# A nanobody against a YCII-related protein

The target, a YCII-related domain-containing protein from Actinomycetes (possibly a single domain of it): MPEYVFLLLGDEAQDEALSPQEWEEAFAAHGAFSEEVARRGAEITGGQALMPTSTATTVRFEGGEAVGVTDGPFVELKEALGGFYVIRCRDLDQALELARLVPMGSGGVEVRPVMGEDHRG

The starting nanobody: QVQLQESGGGLVQAGGSLRLSCAASGTGGGPPIMGWYRQAPGKEREFVATISFGGGTDYADSVKGRFTISRDNAKNTVYLQMNSLKPEDTAVYYCAVVVFNFGPDPEPSEYWGQGTQVTVSS

Folding the sequences together gives this model.
Amino acid sequence: MPEYVFLLLGDEAQDEALSPQEWEEAFAAHGAFSEEVARRGAEITGGQALMPTSTATTVRFEGGEAVGVTDGPFVELKEALGGFYVIRCRDLDQALELARLVPMGSGGVEVRPVMGEDHRG
Amino acid sequence: QVQLQESGGGLVQAGGSLRLSCAASGTGGGPPIMGWYRQAPGKEREFVATISFGGGTDYADSVKGRFTISRDNAKNTVYLQMNSLKPEDTAVYYCAVVVFNFGPDPEPSEYWGQGTQVTVSS
């Protein structure tokens, strides 16, 4: 079965406003998402939750050479990468069905096939 | 690896104050939740206070108004300011952090410090 990356692009200001209890509810919702992925015959094969963009550092390149190091993410956007999943599933139709289930308050889930022979799967 | 180092415990008379600190390392940045729990001899570990990365707080009713949790995200350090201490506050105080991993088993992971003793005498 092919793999897809699910890029979770969310509003960091909303995440930072969460109480400890609201964070616990968000964690539980991601656990429920994982159970539903398995119930539908798919598999989470990887993923990470990321720290906020305030902790990011960017190295920039020009002409194949590293030319600078700056604090912050590569691009300052309203919606920032907060984490990702790698999900093995039947096809893009199933990947999009699963993406609708990701517990997001706002923003979106960008679904992109992983490069490799399993894409046709 | 996640490591937690508590400090600031000790012996204090009732009505006094203490400030606990806990520095976290190995989390890659500021964990979403940091907090304090305590365990008195012969009792179960109980919740004291938590604070989210953005500063939202939650407190046990028994400490509300007397204890203040805060954090310094640049240092990945959580603090507990304990005022108007009572003998009932005597316990080992544990720092805790919660991180979340979106991997194959997306569950919170809890990490605990070794604890620091707080003793409140009458």

The site combined a helical face of the target, running from P20 through W23, E24, F27 and H30 to S34, with neighboring strands carrying G47, Q48, A49 and Y85. The nanobody set CDR2 near target P20 and CDR1 along the helix, while CDR3 reached across to the strands. Numbering is sequential along each chain and follows no antibody scheme.

All structures and binding outcomes here came from a model, and none was measured. Each mutant was made from, and compared with, the best design so far, called the incumbent.

## CDR1 and CDR2 around the start of the helix

The first change was S to A at position 52 in CDR2, where the serine lay against target P20 and hydrogen-bonded to the backbone of target L18. It was predicted to strengthen binding, and the mutant became the incumbent. Alanine gave up the hydrogen bond but stayed on the proline, which binder D58 now also met, and binder F100 reached target W23. A small nonpolar side chain probably let the loop settle more comfortably against the proline ring.

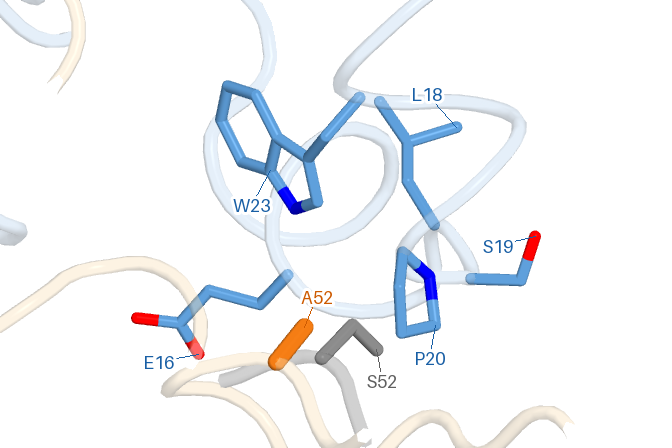
S to A at position 52, with the old side chain in gray, the new one in orange and target residues, including L18, P20 and W23, in blue. Only one of the repeated predictions is pictured each time, with dashes for its possible hydrogen bonds; the discussion ignores those that don't recur across predictions.

The next mutant combined I to T at position 33 in CDR1 with I to A at position 51 in CDR2. Binder I33 rested on target P20, which I51 only grazed. Computed binding fell sharply, and the pair was dropped. No reliable pose emerged. Lost hydrophobic contact at 33 or poorer support for CDR2 at 51 could have been responsible, and this mutant did not separate them.

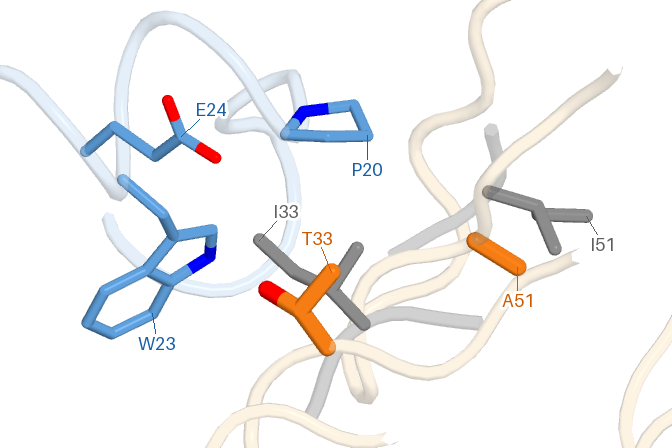
I to T at position 33 and I to A at position 51, with target P20, W23 and E24.

T to A at position 57 trimmed a CDR2 residue that brushed target S19 and P20. The mutant was level by the score and was not kept. Alanine still skimmed the proline, and binder I33 gained contact with target W23. The threonine hydroxyl apparently contributed little.

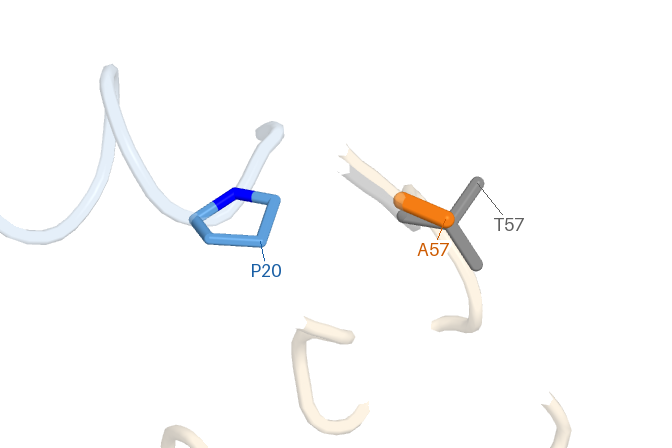
T to A at position 57, with target P20.

In CDR1, G to N at position 30 added a side chain where glycine lightly met target M51. Computed binding hardly moved, so the incumbent stayed. Asparagine remained just as peripheral. Binder P32 and I33 gained contacts on the helix, while F53 left target M51 and D58 lost both target P20 and a hydrogen bond to the target Q21 backbone. These shifts may have offset one another.

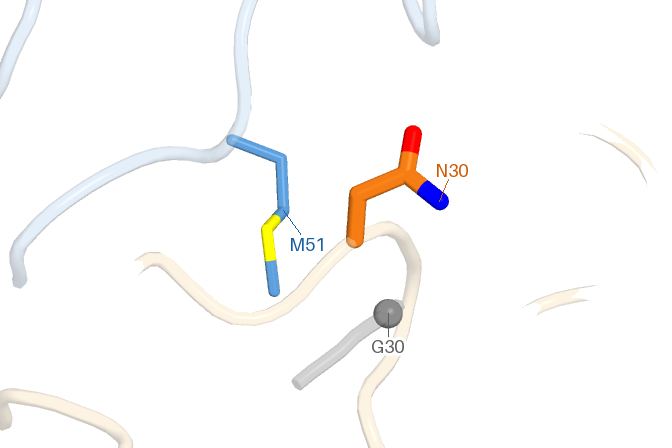
G to N at position 30, with target M51.

I to V at position 51 shortened the isoleucine at the fringe of target P20. This was predicted to leave binding essentially unchanged and was not carried forward. Valine made the same glancing contact, suggesting that a slightly smaller branched side chain served equally well.

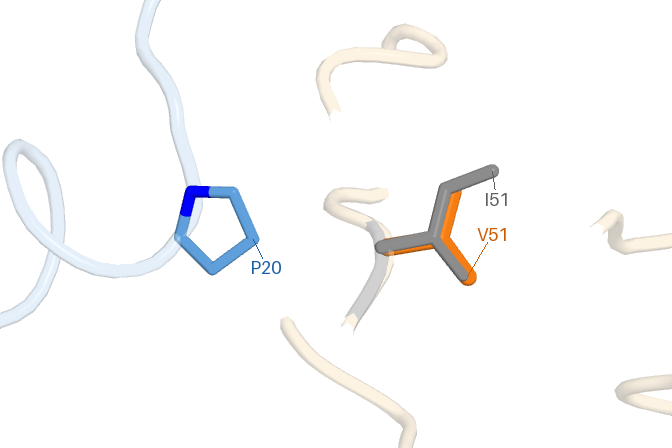
I to V at position 51, with target P20.

## The helical face and the neighboring strands

F to T at position 100 replaced a CDR3 ring that lay across target W23, E24 and F27. The mutant was far inferior by the score and was discarded. It could not be placed on the target with confidence. Threonine probably could not reproduce the broad, nonpolar surface that phenylalanine offered the target's aromatic side chains.

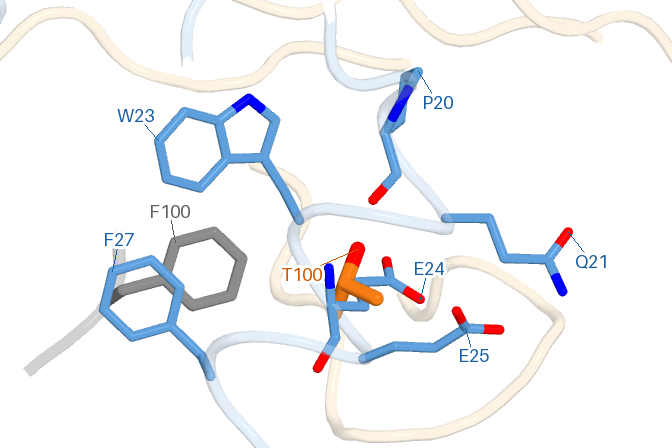
F to T at position 100, overlaid on the incumbent's pose, with target W23, E24 and F27.

Further along CDR3, F to Q at position 102 came with G to E at position 103. Binder F102 sat between helix and strands, among target L8, F27, H30, G47, Q48, A49 and Y85, while G103 skimmed target I44, G46 and G47. The pair was predicted to weaken binding greatly and was rejected. There was no dependable pose to inspect. Burying an amide or a charge here could be costly, though this mutant alone implicated neither in particular.

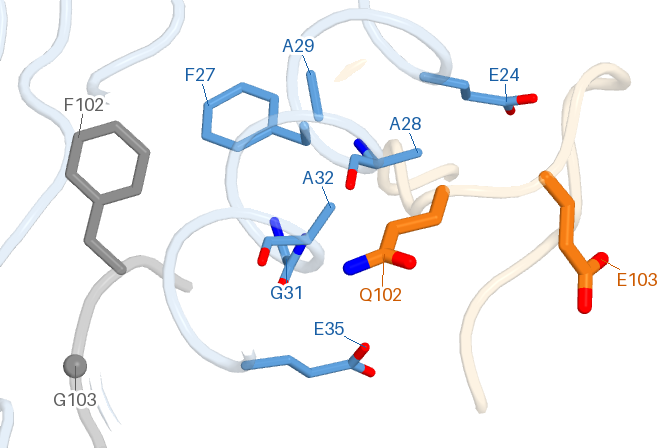
F to Q at position 102 and G to E at position 103, overlaid on the incumbent's pose, with target E24, F27, G31 and E35.

G to N at position 30 returned, now with A to N at position 52. The glycine bordered target M51, and the alanine pressed against target P20. Computed binding dropped steeply, leaving the incumbent in place. The model found no convincing arrangement. Since the change at 30 had been neutral alone, position 52 was the likelier cause: asparagine may have been too bulky and polar for a spot that took serine and preferred alanine.

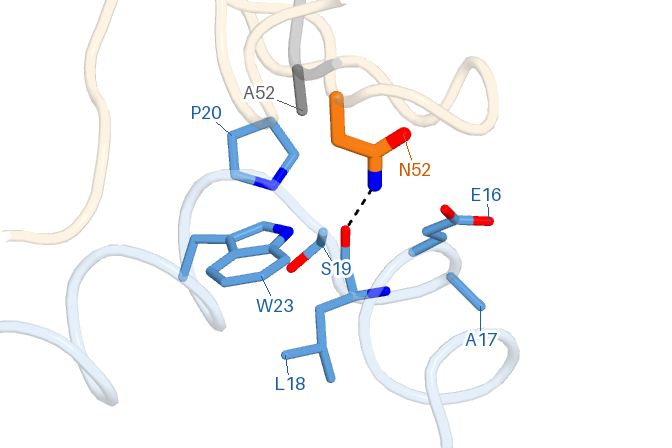
A to N at position 52, with target L18, S19, P20 and W23.

D to N at position 58 removed the charge from a CDR2 residue that touched target P20 and hydrogen-bonded to the target Q21 backbone. The mutant was inferior by the score, so aspartate stayed. Asparagine kept the proline contact without the hydrogen bond. Binder F100 lost target W23 and E24, although I33 and V98 gained helix contacts. A carboxylate may suit the exposed backbone amides at the start of a helix, but the same bond had disappeared harmlessly with the lone change at 30, so its loss was at most a partial explanation.

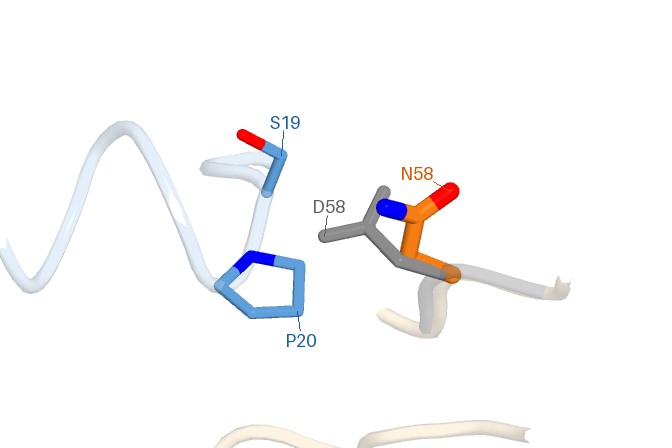
D to N at position 58, with the incumbent overlaid on the mutant's pose beside target S19 and P20.

F to Q at position 102 was then made alone, replacing the ring lodged between target F27 and H30 and the strands. Computed binding went far down, and phenylalanine was retained. Again no trustworthy pose formed. This change was thus sufficient for a loss like that of the earlier pair, probably because a flexible polar amide filled the largely nonpolar pocket poorly.

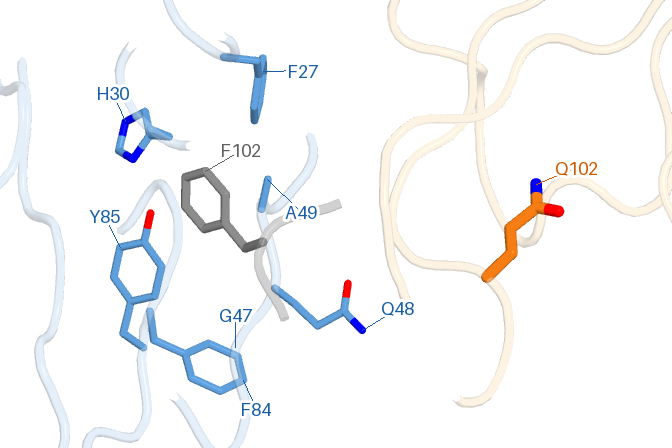
F to Q at position 102, overlaid on the incumbent's pose, with target F27, H30, A49 and Y85.

Next door, G to L at position 103 put a large side chain where glycine had faint contact with target I44, G46 and G47. The score showed no real difference, and glycine stayed. Leucine leaned on target G46 and binder P106 reached target H30, while binder F100 lost target W23. There seemed to be room for bulk here, but little reward for it.

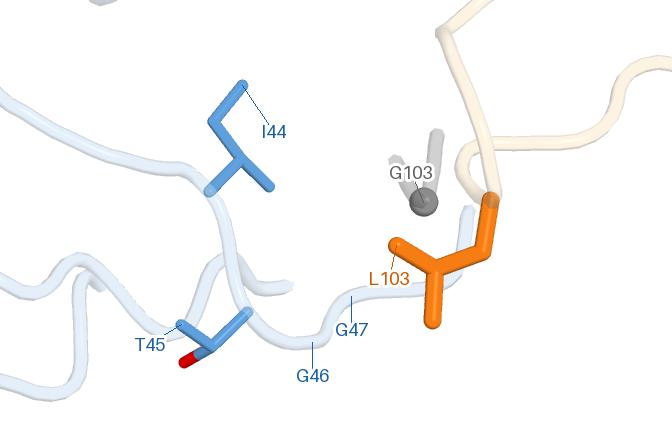
G to L at position 103, with target I44, T45, G46 and G47.

F to H at position 100 presented a different ring to target W23, E24 and F27. It was predicted to weaken binding severely and was set aside. The binding geometry was left uncertain. Together with the threonine result, this suggested that the position needed the size and hydrophobicity of phenylalanine, which a smaller, more polar ring did not supply.

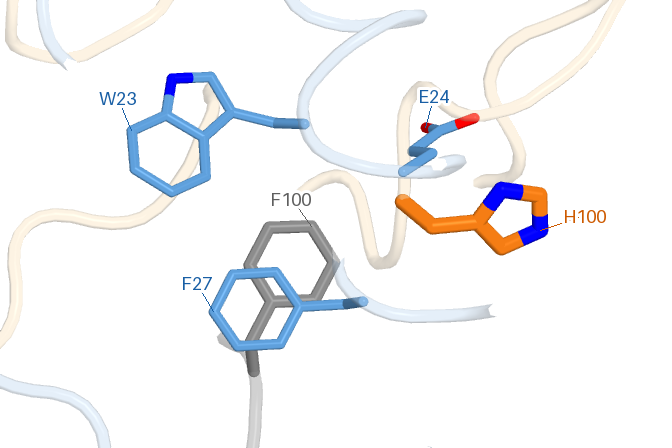
F to H at position 100, overlaid on the incumbent's pose, with target W23, E24 and F27.

## Around target E24 and F27

N to D at position 101 and P to R at position 108 introduced charges at CDR3 positions that had no persistent contact with the target. The mutant was superior by the score and became the incumbent. Binder D101 hydrogen-bonded to target Q48, and R108 lay along target E24 and F27, forming a salt bridge with the glutamate. Binder I33 gained target W23 and E24, and P104 gained target I44, while F102 lost target G47 and Y85. Arginine plausibly suited an acid beside an aromatic ring, but this mutant could not apportion the credit.

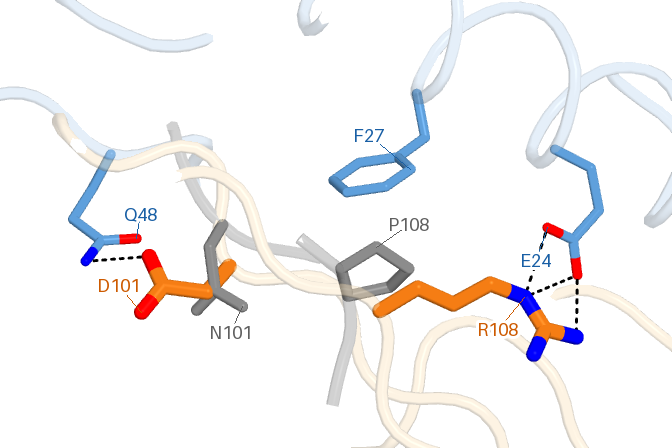
N to D at position 101 and P to R at position 108, with target E24, F27 and Q48.

E to S at position 107 removed an acid that only brushed target F27. Computed binding held steady, and the change was not adopted. Serine touched the ring just as lightly, so neither length nor charge appeared to matter much here.

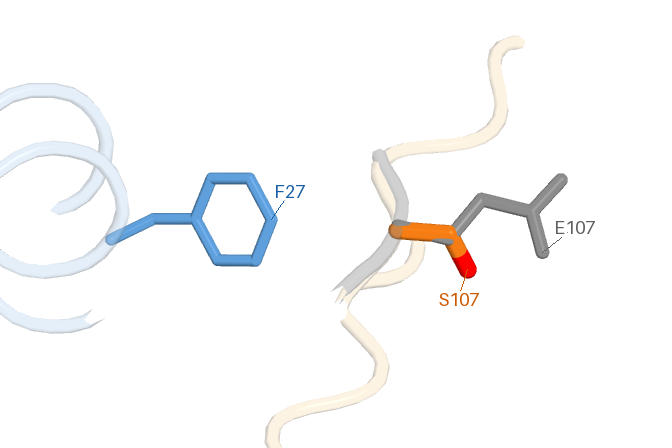
E to S at position 107, with target F27.

R to V at position 108 exchanged the arginine on target E24 and F27 for a short hydrophobic residue. Computed binding went down, and arginine was kept. Valine still met target F27 but lost the glutamate, and binder I33 slipped off target W23 and E24. This supported a role for arginine's reach and charge beyond simply covering the ring.

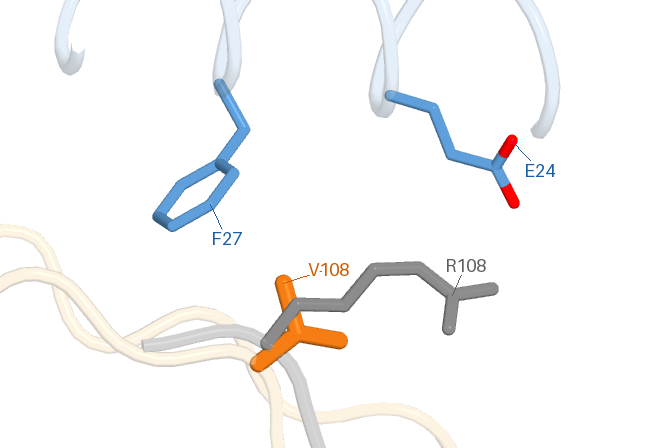
R to V at position 108, with target E24 and F27.

I to F at position 33 was paired with P to L at position 106. The isoleucine contacted target P20, W23 and E24, and the proline contacted target F27 and S34. The mutant was inferior by the score and went no further. Binder F33 kept target P20 and W23 but lost E24, while L106 kept target F27 and traded S34 for H30 and G31. Either an awkwardly large ring or a loop loosened by losing proline could have explained the result.

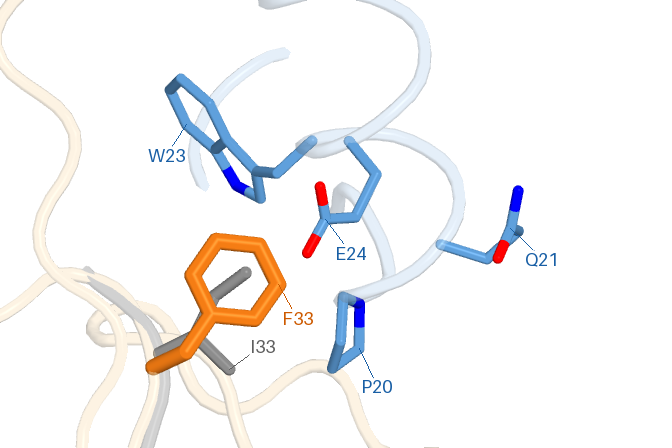
I to F at position 33, with target P20, Q21, W23 and E24.

## The rim of the site

G to N at position 29 altered a CDR1 glycine that scarcely reached target M51. The change was predicted to strengthen binding and joined the incumbent. Asparagine now rested against the methionine, and binder P32 and F102 both gained target W23. The side chain may have helped by adding surface at the rim, or by restraining a glycine-rich loop.

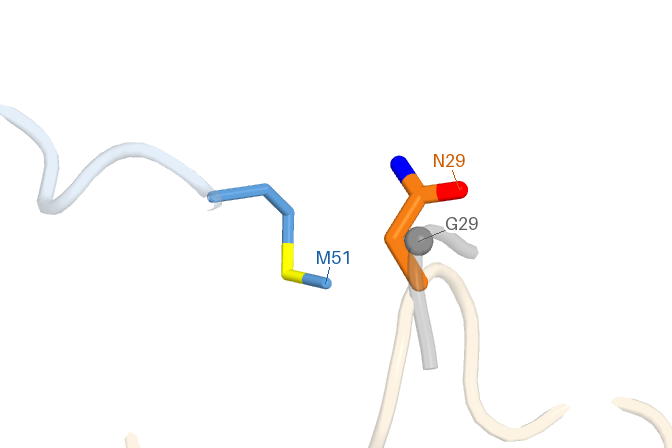
G to N at position 29, with target M51.

G to A at position 56 came with D to N at position 101. The CDR2 glycine skirted target L18, S19 and P20, and the aspartate hydrogen-bonded to target Q48. Computed binding was about the same, so the incumbent stood. Binder A56 settled on target S19, while N101 lost the hydrogen bond and merely grazed target F27. Binder D58 also lost its bond to target Q21, and F102 left target W23. Either the bond to target Q48 mattered little or the alanine compensated.

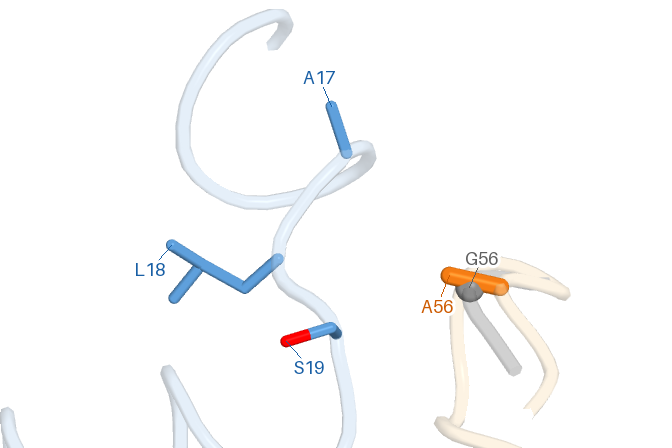
G to A at position 56, with target A17, L18 and S19.

## The whole interface

The best design overall: QVQLQESGGGLVQAGGSLRLSCAASGTGNGPPIMGWYRQAPGKEREFVATIAFGGGTDYADSVKGRFTISRDNAKNTVYLQMNSLKPEDTAVYYCAVVVFDFGPDPERSEYWGQGTQVTVSS

It carried G to N at position 29, S to A at position 52, N to D at position 101 and P to R at position 108. It was far superior to the start by the score, and its interface was predicted with confidence.

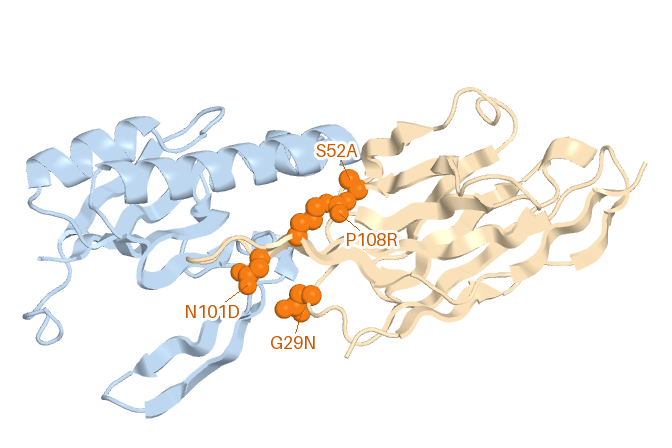
The final complex, with the target in pale blue, the binder in pale orange and the side chains that differ from the start as orange spheres.

The predictions favored a binder anchored by large, nonpolar rings in CDR3, with F100 across target W23, E24 and F27, and F102 among target W23, F27, H30 and A49. Beside them, they favored a long, positive side chain at binder position 108 to pair with target E24. Around target P20, they preferred a small alanine at 52 and aspartate at 58, and at the rim, asparagine at 29 against target M51. Isoleucine at 33 and aspartate at 101 were also retained, though neither position was ever changed alone.

The clearest things to avoid were polar replacements for either anchoring phenylalanine, followed by removing the charge at 58 or 108 and, probably, a larger polar residue at 52. Binder positions 30, 51, 57, 103 and 107 touched the target only lightly, and each accepted the single change tried there without a predicted gain.